# Reading the strand face of CyaY, one mutation at a time

A tryptophan stands on the strand face of CyaY, a large aromatic surface among small alanines, threonines and several arginines. It is the landmark of this site, and a binder that covers the sheet has to deal with both its greasy patches and its positive charge. The target is the iron donor protein CyaY from Myxococcia, and the binder is a 68-residue miniprotein.

Target sequence: MEEKVYRQLVDQAFARIDAAFEDADPDLAESALSQGTLTVTFNNRLRLIISPQTPVRQIWVAFRDRAWHLDHQADTGSWVDDRGQGVELYRLVEQLAHEQAGLQIRV

Starting binder sequence: GKIYRHIYKDKLFDIEVVARAKNEIFLQITDEKGNEYYQGAPKSKVELNSDGTITIPDEVIEMAYANQ

Structure prediction before any mutation:
């Protein structure tokens, strides 16, 4: 995948996730995009880190003691973990927001 | 969390650990202008020193800039 295409896909994914938190109660969770990284800060001050990993054309997600390395699936437009666990980016964000903050966001 | 100091190309960075996976550590890196960057690195390449500094390869800062 060319770097320009990768950057465009990442920008689209991050904008989609950021928009999903736009109407969320800011006392429960807030997203922020800074220097190419998207963070979601929960009211307990834990941060969900969603960052590009350009050399390998992945999105990396980190939260607490877990991390996922996600590959783009051109067929579906989804980002799926490279360990075969079936973890998908947008569903993961929904799950973590619900678990940590009780939010029922739709990405 | 604890803020560690690091010098890269004669610039001071403040670095905070924000997540720890099994083999990876994730860092918030703040430059002298207050810009915040986030970068993962292998735990084996990162040392949190008792003097309040952090030892990391130069590539950690370089990749944080490249990923923006």
């Amino acid at each position: 995948m060319e770097e320009k295409v990768y950057r465009q896909l990442v920008d689209q994914a991050f904008a989609r996730i950021d928009a999903a938190f736009e109407d969320a109660d800011p006392d429960l969770a807030e997203s922020a995009l800074s220097q190419g990284t998207l963070t979601v800060t929960f009211n307990n001050r834990l941060r969900l880190i969603i960052s590009p990993q350009t050399p390998v054309r992945q999105i990396w997600v980190a939260f607490r003691d877990r991390a996922w390395h996600l590959d783009h699936q051109a067929d579906t437009g989804s980002w799926v973990d490279d360990r075969g666990q079936g973890v998908e980016l947008y569903r993961l964000v929904e799950q973590l927001a619900h678990e940590q903050a009780g939010l029922q966001i739709r990405v | 969390g604890k803020i560690y100091r690091h010098i890269y190309k004669d610039k001071l960075f403040d670095i905070e650990v924000v997540a720890r996976a099994k083999n990876e550590i994730f860092l918030q890196i703040t430059d002298e202008k207050g810009n915040e960057y986030y970068q993962g690195a292998p735990k084996s390449k990162v040392e949190l020193n008792s003097d309040g500094t952090i030892t990391i390869p130069d590539e950690v800062i370089e990749m944080a800039y490249a990923n923006q």

The tryptophan is W60 of the target. In the starting design, the binder's F26 packs against it and against the target's A62 and A67. Around that core, binder E16 forms a salt bridge with target R47, and binder Y38 lies over target T37, T39 and I49. At the far edge, binder N67, near the end of the C-terminal helix, hydrogen-bonds around target P52 and T54. Everything said here about binding comes from computation; none of it has been measured at the bench.

## The sheet center and the C-terminal helix

E to L at position 24 is worth a look, because it is predicted to impair binding to the target. E24 sits on the binder's strand 3 and hydrogen-bonds to target H69. The leucine variant gives no pose reliable enough to read new contacts from. A likely reason is that leucine's side chain cannot hydrogen-bond, so the histidine loses its partner. The parent sequence stays as it was.

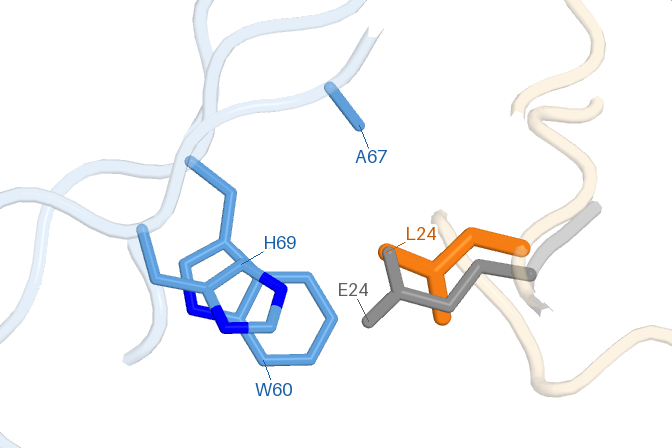
E to L at position 24 of the binder, with the old side chain in gray, the new one in orange and target residues W60, A67 and H69 in blue. These views use one predicted model apiece and draw its polar contacts as dashes; the text goes by what most predictions agree on, which may be fewer bonds.

It is A to M at position 66 whose consequences for binding are reported here: predicted binding improves by a large margin. In the C-terminal helix, A66 has no steady contact with the target. M66 packs on target T54 and P55, and its backbone hydrogen-bonds to target R7. The gain plausibly comes from a longer, nonpolar side chain covering surface that alanine leaves open. This variant becomes the parent sequence.

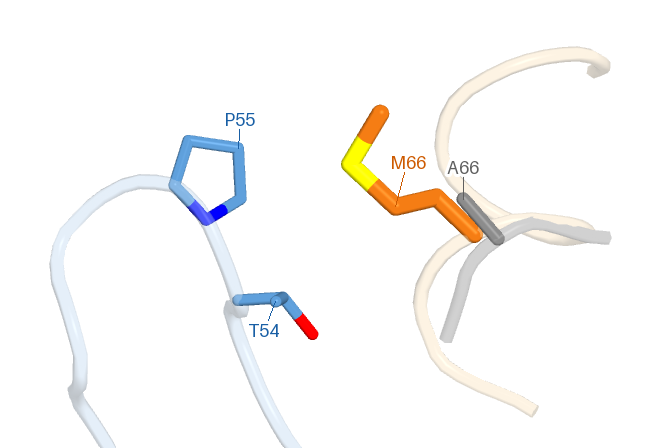
A to M at position 66 of the binder, beside target residues T54 and P55.

If the binder is given A to Q at position 21 together with N to Q at position 35, it will likely bind the target much worse. A21, on strand 2, packs on target R66, while N35, on strand 4, packs on target Q35. The model places neither glutamine dependably. Both are larger than the residues they replace, which may crowd the interface, but the pair cannot show which mutation does the harm. The parent sequence is kept.

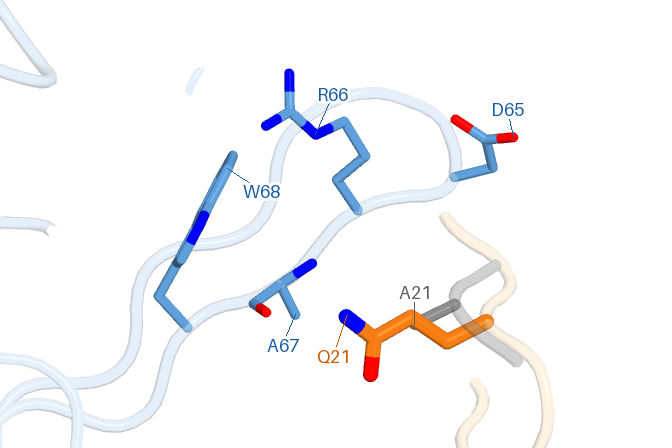
A to Q at position 21, made together with N to Q at position 35, near target residues D65, R66, A67 and W68.

## Around R47 and the end of the helix

Predicted affinity after V to T at position 18 stands below that of the parent sequence. V18, on strand 2, packs on target R47. T18 only grazes R47 and I49, and binder Y38 also gives up its packing on target T39. Threonine is more polar than valine, which probably makes it a poorer match for this partly greasy spot. The parent sequence carries on unchanged.

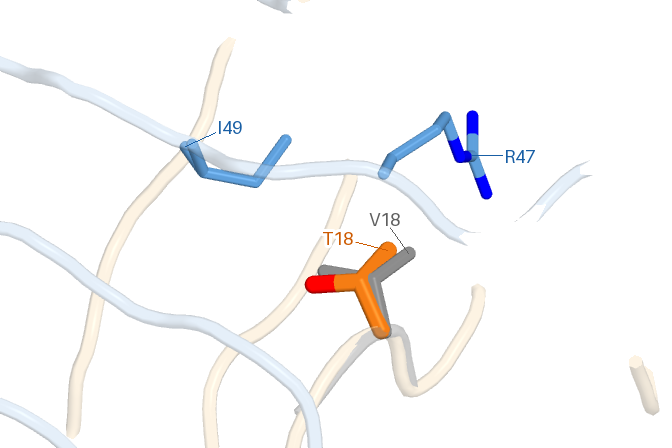
V to T at position 18 of the binder, facing target residues R47 and I49.

Modeling suggested that, upon V to P at position 18 and Q to R at position 28, the binder lost a great deal of affinity for the target. In the parent sequence V18 packs on target R47, and Q28, on strand 3, hydrogen-bonds to the same arginine. No trustworthy arrangement emerges for the variant. R28 would bring a second positive charge toward R47, a likely source of repulsion, though the proline may be equally to blame. Neither mutation is retained.

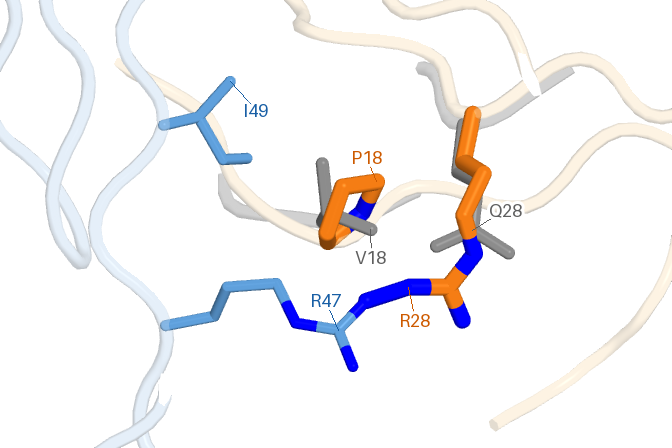
V to P at position 18 and Q to R at position 28, near target residues R47 and I49.

M to F at position 63 with N to S at position 67 is worth a look, because the pair is predicted to impair binding to the target. Both residues lie on the C-terminal helix. M63 packs on target Q53 and P55; F63 keeps only P55. N67 hydrogen-bonds to the backbone of target P52 and T54 and to the side chains of Q53 and T54; S67 keeps the backbone bonds and the packing on P52 but loses the side-chain bonds. New hydrogen bonds from binder Q39 to target Q53 and from the M66 backbone to target T54 do not make up the difference, and Y38 loses T39. Serine's smaller side chain may reach fewer partners, but the two mutations are not separated. The parent sequence stands.

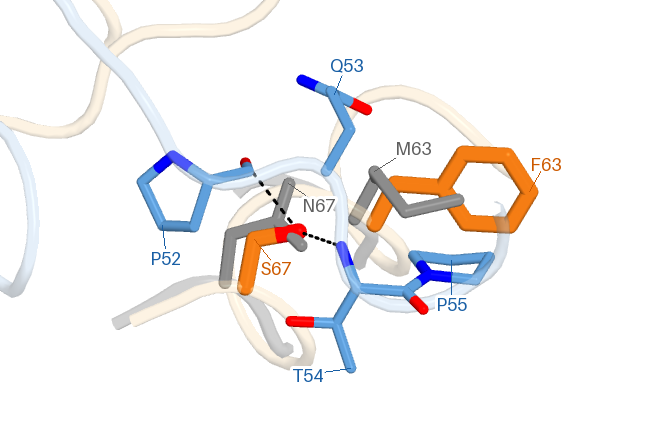
M to F at position 63 and N to S at position 67, around target residues P52, Q53, T54 and P55.

It is D to G at position 10 whose consequences for binding are reported here: predicted binding holds at about the same level. Position 10 is in a loop with no steady target contact before or after the mutation, which probably explains the small effect. The backbone of binder N67 picks up a hydrogen bond to target R7, with no clear benefit. The parent sequence keeps its aspartate.

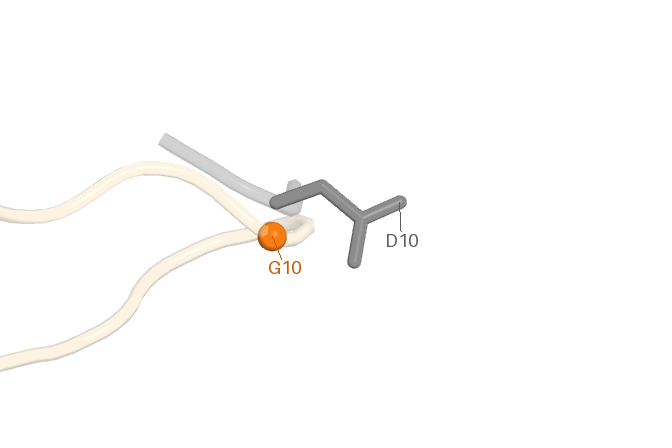
D to G at position 10 of the binder, where no target residue is close enough to be drawn.

If the binder is given A to N at position 21 and Y to T at position 37, it will likely bind the target much worse. A21 packs on target R66, and Y37, on strand 4, packs on target Q35. Neither replacement settles into a pose that can be trusted. Threonine lacks tyrosine's broad aromatic ring, and asparagine is bulkier and more polar than alanine; either could matter, and the pair leaves the cause open. The parent sequence remains.

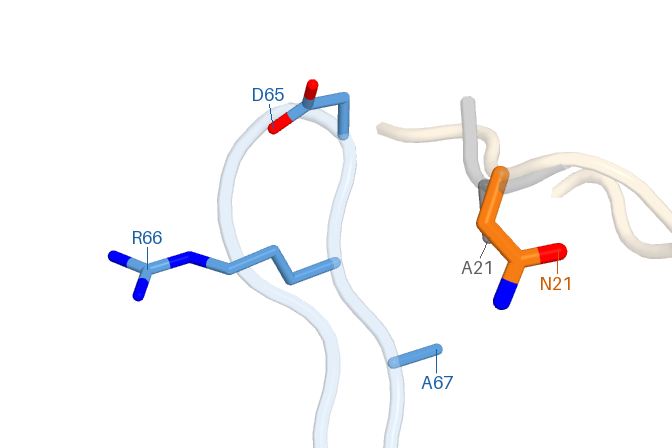
A to N at position 21, made together with Y to T at position 37, near target residues D65, R66 and A67.

## The loop after strand 2 and its neighbors

Predicted affinity after K to P at position 22 stands above that of the parent sequence. K22 lies in the loop after strand 2 and makes no steady contact; P22 merely brushes target D65. So slight a touch hardly explains the gain, and the contacts offer no better reason. The proline is carried forward in the new parent sequence.

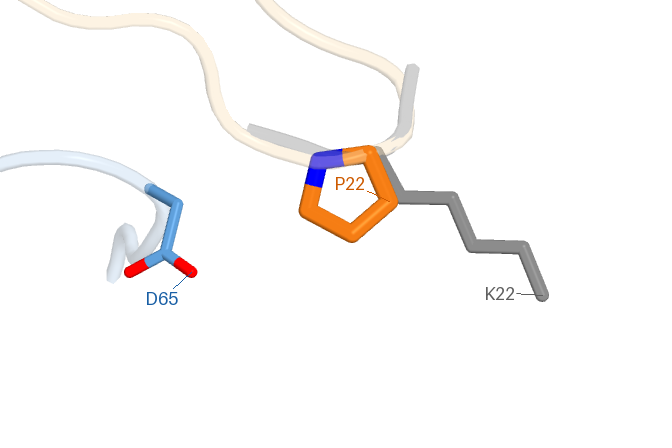
K to P at position 22 of the binder, close to target residue D65.

Modeling suggested that, upon Y to F at position 65, the binder lost affinity for the target. This helix residue has no steady target contact in either form. Elsewhere, binder A19 gains packing on target A62, while the backbone bond from E36 to target S34 disappears and M66 no longer packs on T54. Phenylalanine differs only by lacking the hydroxyl, and the contacts do not show why that should matter. The parent sequence retains Y65.

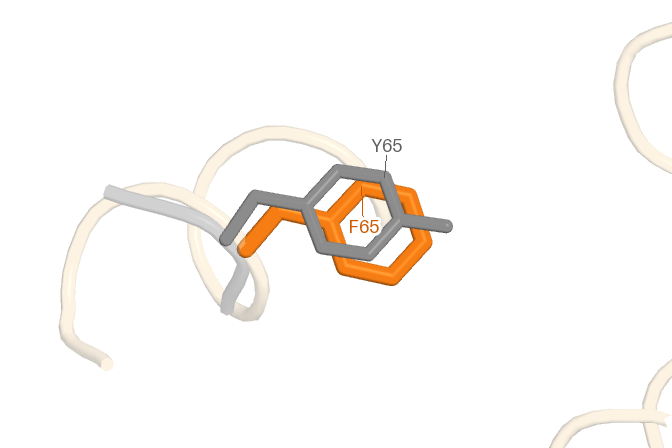
Y to F at position 65 of the binder, with no target residue close enough to be drawn.

Q to N at position 39 is worth a look, because it is predicted to impair binding to the target. Q39, on strand 4, only skims target Q53, whereas N39 hydrogen-bonds to it. Binder A19 also gains packing on target A62. Against that, A21 loses A67, Y38 loses T39, and the E36 backbone loses its bond to S34. The shorter side chain may win its bond at the expense of these neighbors. The glutamine stays in the parent sequence.

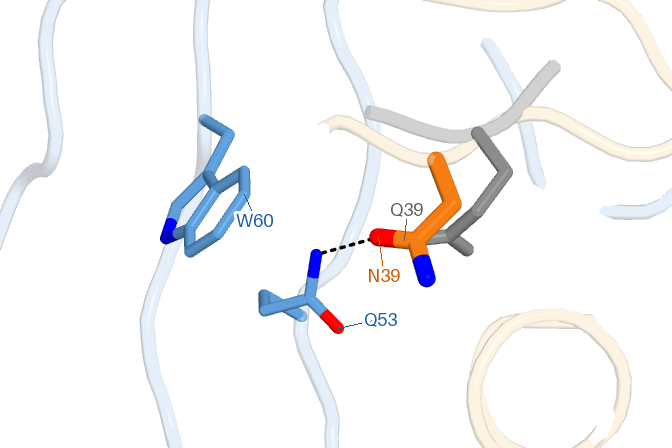
Q to N at position 39 of the binder, near target residues Q53 and W60.

It is A to R at position 21 whose consequences for binding are reported here: predicted binding worsens. A21 packs on target R66 and A67. R21 still packs on A67 and adds plenty: packing on H69 and R83, a hydrogen bond to H69 and a salt bridge with D82. Yet it also sits near the like charge of R83. Binder A19 gains packing on D65 and A67, and the Y38 backbone bonds to Q53, but the backbone pairing of R20 with target R64, the F26 packing on A67 and the Q28 bond to R47 all vanish. A large charged side chain probably disturbs more than it secures. The parent sequence keeps alanine.

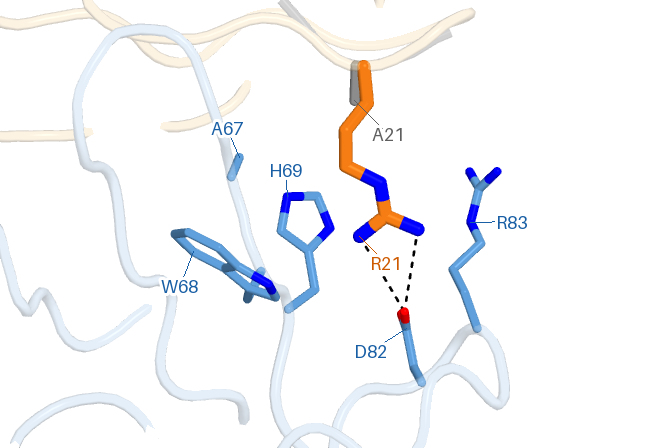
A to R at position 21, with the old binder laid onto the new pose, near target residues A67, W68, H69, D82 and R83.

## From strand 2 to the C-terminal tail

If the binder is given R to D at position 20 and E to T at position 47, it will likely bind the target better. On strand 2, R20 and D20 make the same backbone-to-backbone hydrogen bond with target R64. Position 47, on strand 5, touches nothing steadily in either form. V18 gains packing on I49 and A19 on A62, while A21 and F26 lose A67 and M66 loses T54. Replacing a positive charge with a negative one near R64 may help, but the pair does not isolate that effect. Both mutations enter the parent sequence.

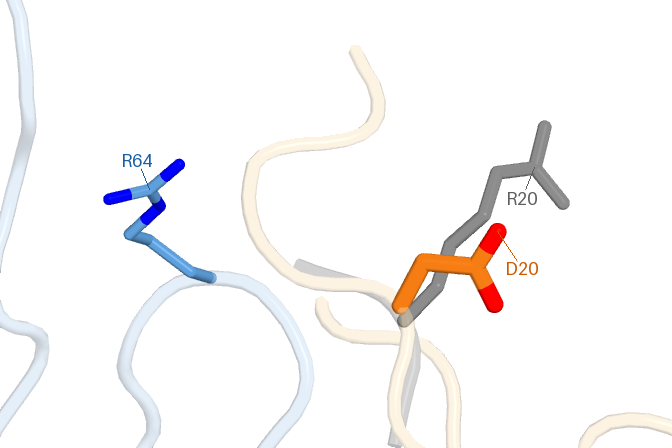
R to D at position 20, made together with E to T at position 47, beside target residue R64.

Predicted affinity after M to K at position 66 stands below that of the parent sequence. M66 packs on target P55 and makes a backbone hydrogen bond to target R7. K66 keeps the backbone bond but not the packing, and F26 regaining A67 does not compensate. Lysine's charge probably suits the proline surface less well than methionine's nonpolar chain. The methionine is kept.

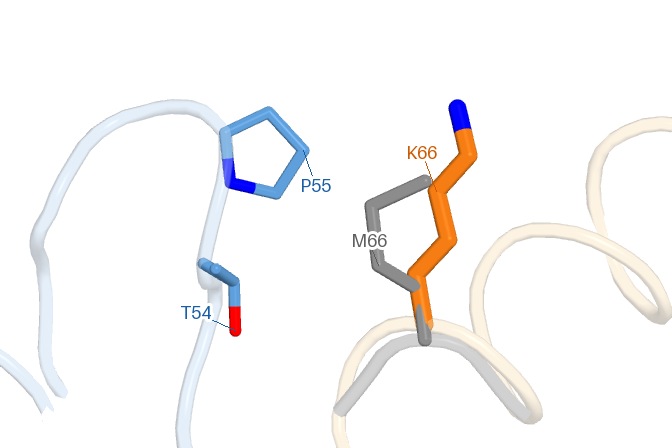
M to K at position 66 of the binder, beside target residues T54 and P55.

Modeling suggested that, upon Q to W at position 68, the binder lost a great deal of affinity for the target. Q68, the final residue, packs on target Q35 while its backbone hydrogen-bonds to target R7. W68 still packs on Q35, but the bond to R7 is gone, and M63 drops its contact with Q53. F26 does gain A67. The bulk of tryptophan may be what costs the tail its bond. The parent sequence is unaltered.

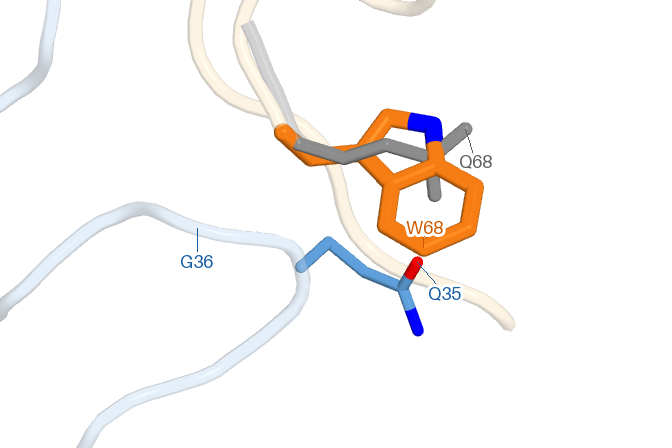
Q to W at position 68 of the binder, near target residues Q35 and G36.

A to S at position 21 is worth a look, because it is predicted to impair binding to the target severely. S21 packs on target R66 just as A21 does, and F26 even gains A67. The contacts therefore do not account for the size of the loss; the added polarity of a hydroxyl is one possible factor. Alanine remains in the parent sequence.

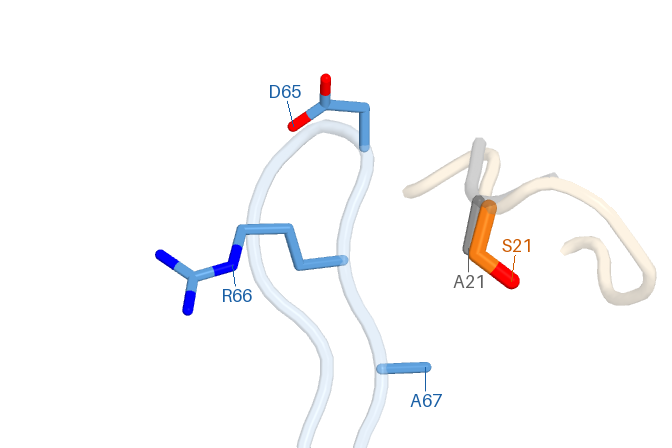
A to S at position 21 of the binder, near target residues D65, R66 and A67.

It is Y to L at position 38 whose consequences for binding are reported here: predicted binding worsens greatly. Y38, on strand 4, packs on target T37, T39 and I49. L38 keeps T37 and I49 but loses T39. Further off, A19 loses A62, M63 loses Q53, and the E36 backbone loses its bond to S34. Leucine is nonpolar too, but it lacks the broad aromatic ring that probably helps tyrosine span all three residues. The tyrosine stays.

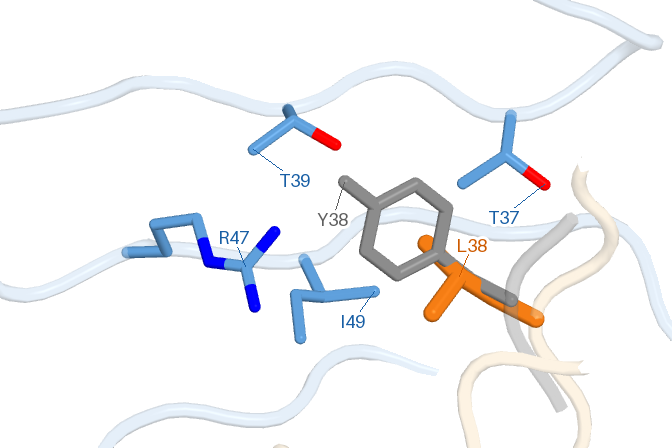
Y to L at position 38 of the binder, over target residues T37, T39, R47 and I49.

## The assembled interface

The best design overall is the parent sequence that now carries D20, P22, T47 and M66. Its predicted binding is far better than that of the starting design, and its modeled interface is confident.

Final binder sequence: GKIYRHIYKDKLFDIEVVADAPNEIFLQITDEKGNEYYQGAPKSKVTLNSDGTITIPDEVIEMAYMNQ

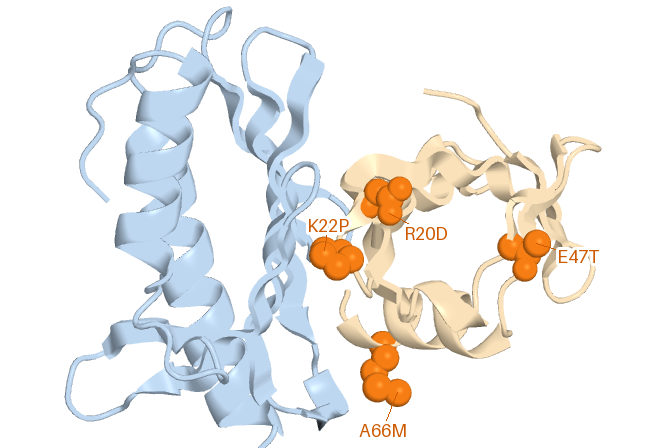
The whole final complex, with the target in pale blue, the binder in pale orange and the side chains that differ from the start shown as orange spheres.

## What this face of CyaY asks of a binder

The predictions favor a snug, mixed surface. Over target W60 and A62, the aromatic F26 fills the center, though no variant tests it. Beside it, position 21 wants alanine: serine and arginine each lower predicted binding on their own, and glutamine and asparagine do so in pairs. Position 24 favors a polar partner for H69 over leucine.

Toward R47 and I49, position 18 favors nonpolar valine over threonine, and position 38 favors the broad ring of tyrosine over leucine. E16 and Q28 supply a negative charge and a hydrogen bond to R47; adding positive charge there looks unwise, although that evidence comes from a pair.

At the helix end, position 66 wants a long, nonpolar side chain against P55, since methionine outperforms both alanine and lysine. N67 appears useful for its hydrogen bonds around P52 to T54, with the same doubt about a paired test, and the tail favors glutamine over bulky tryptophan. Aspartate near R64 is promising but unproven alone, and proline at position 22 helps for reasons the contacts leave unclear.

Above all, a new contact is not automatically a gain: R21 and N39 both add bonds, yet both are predicted to weaken binding as contacts elsewhere are lost.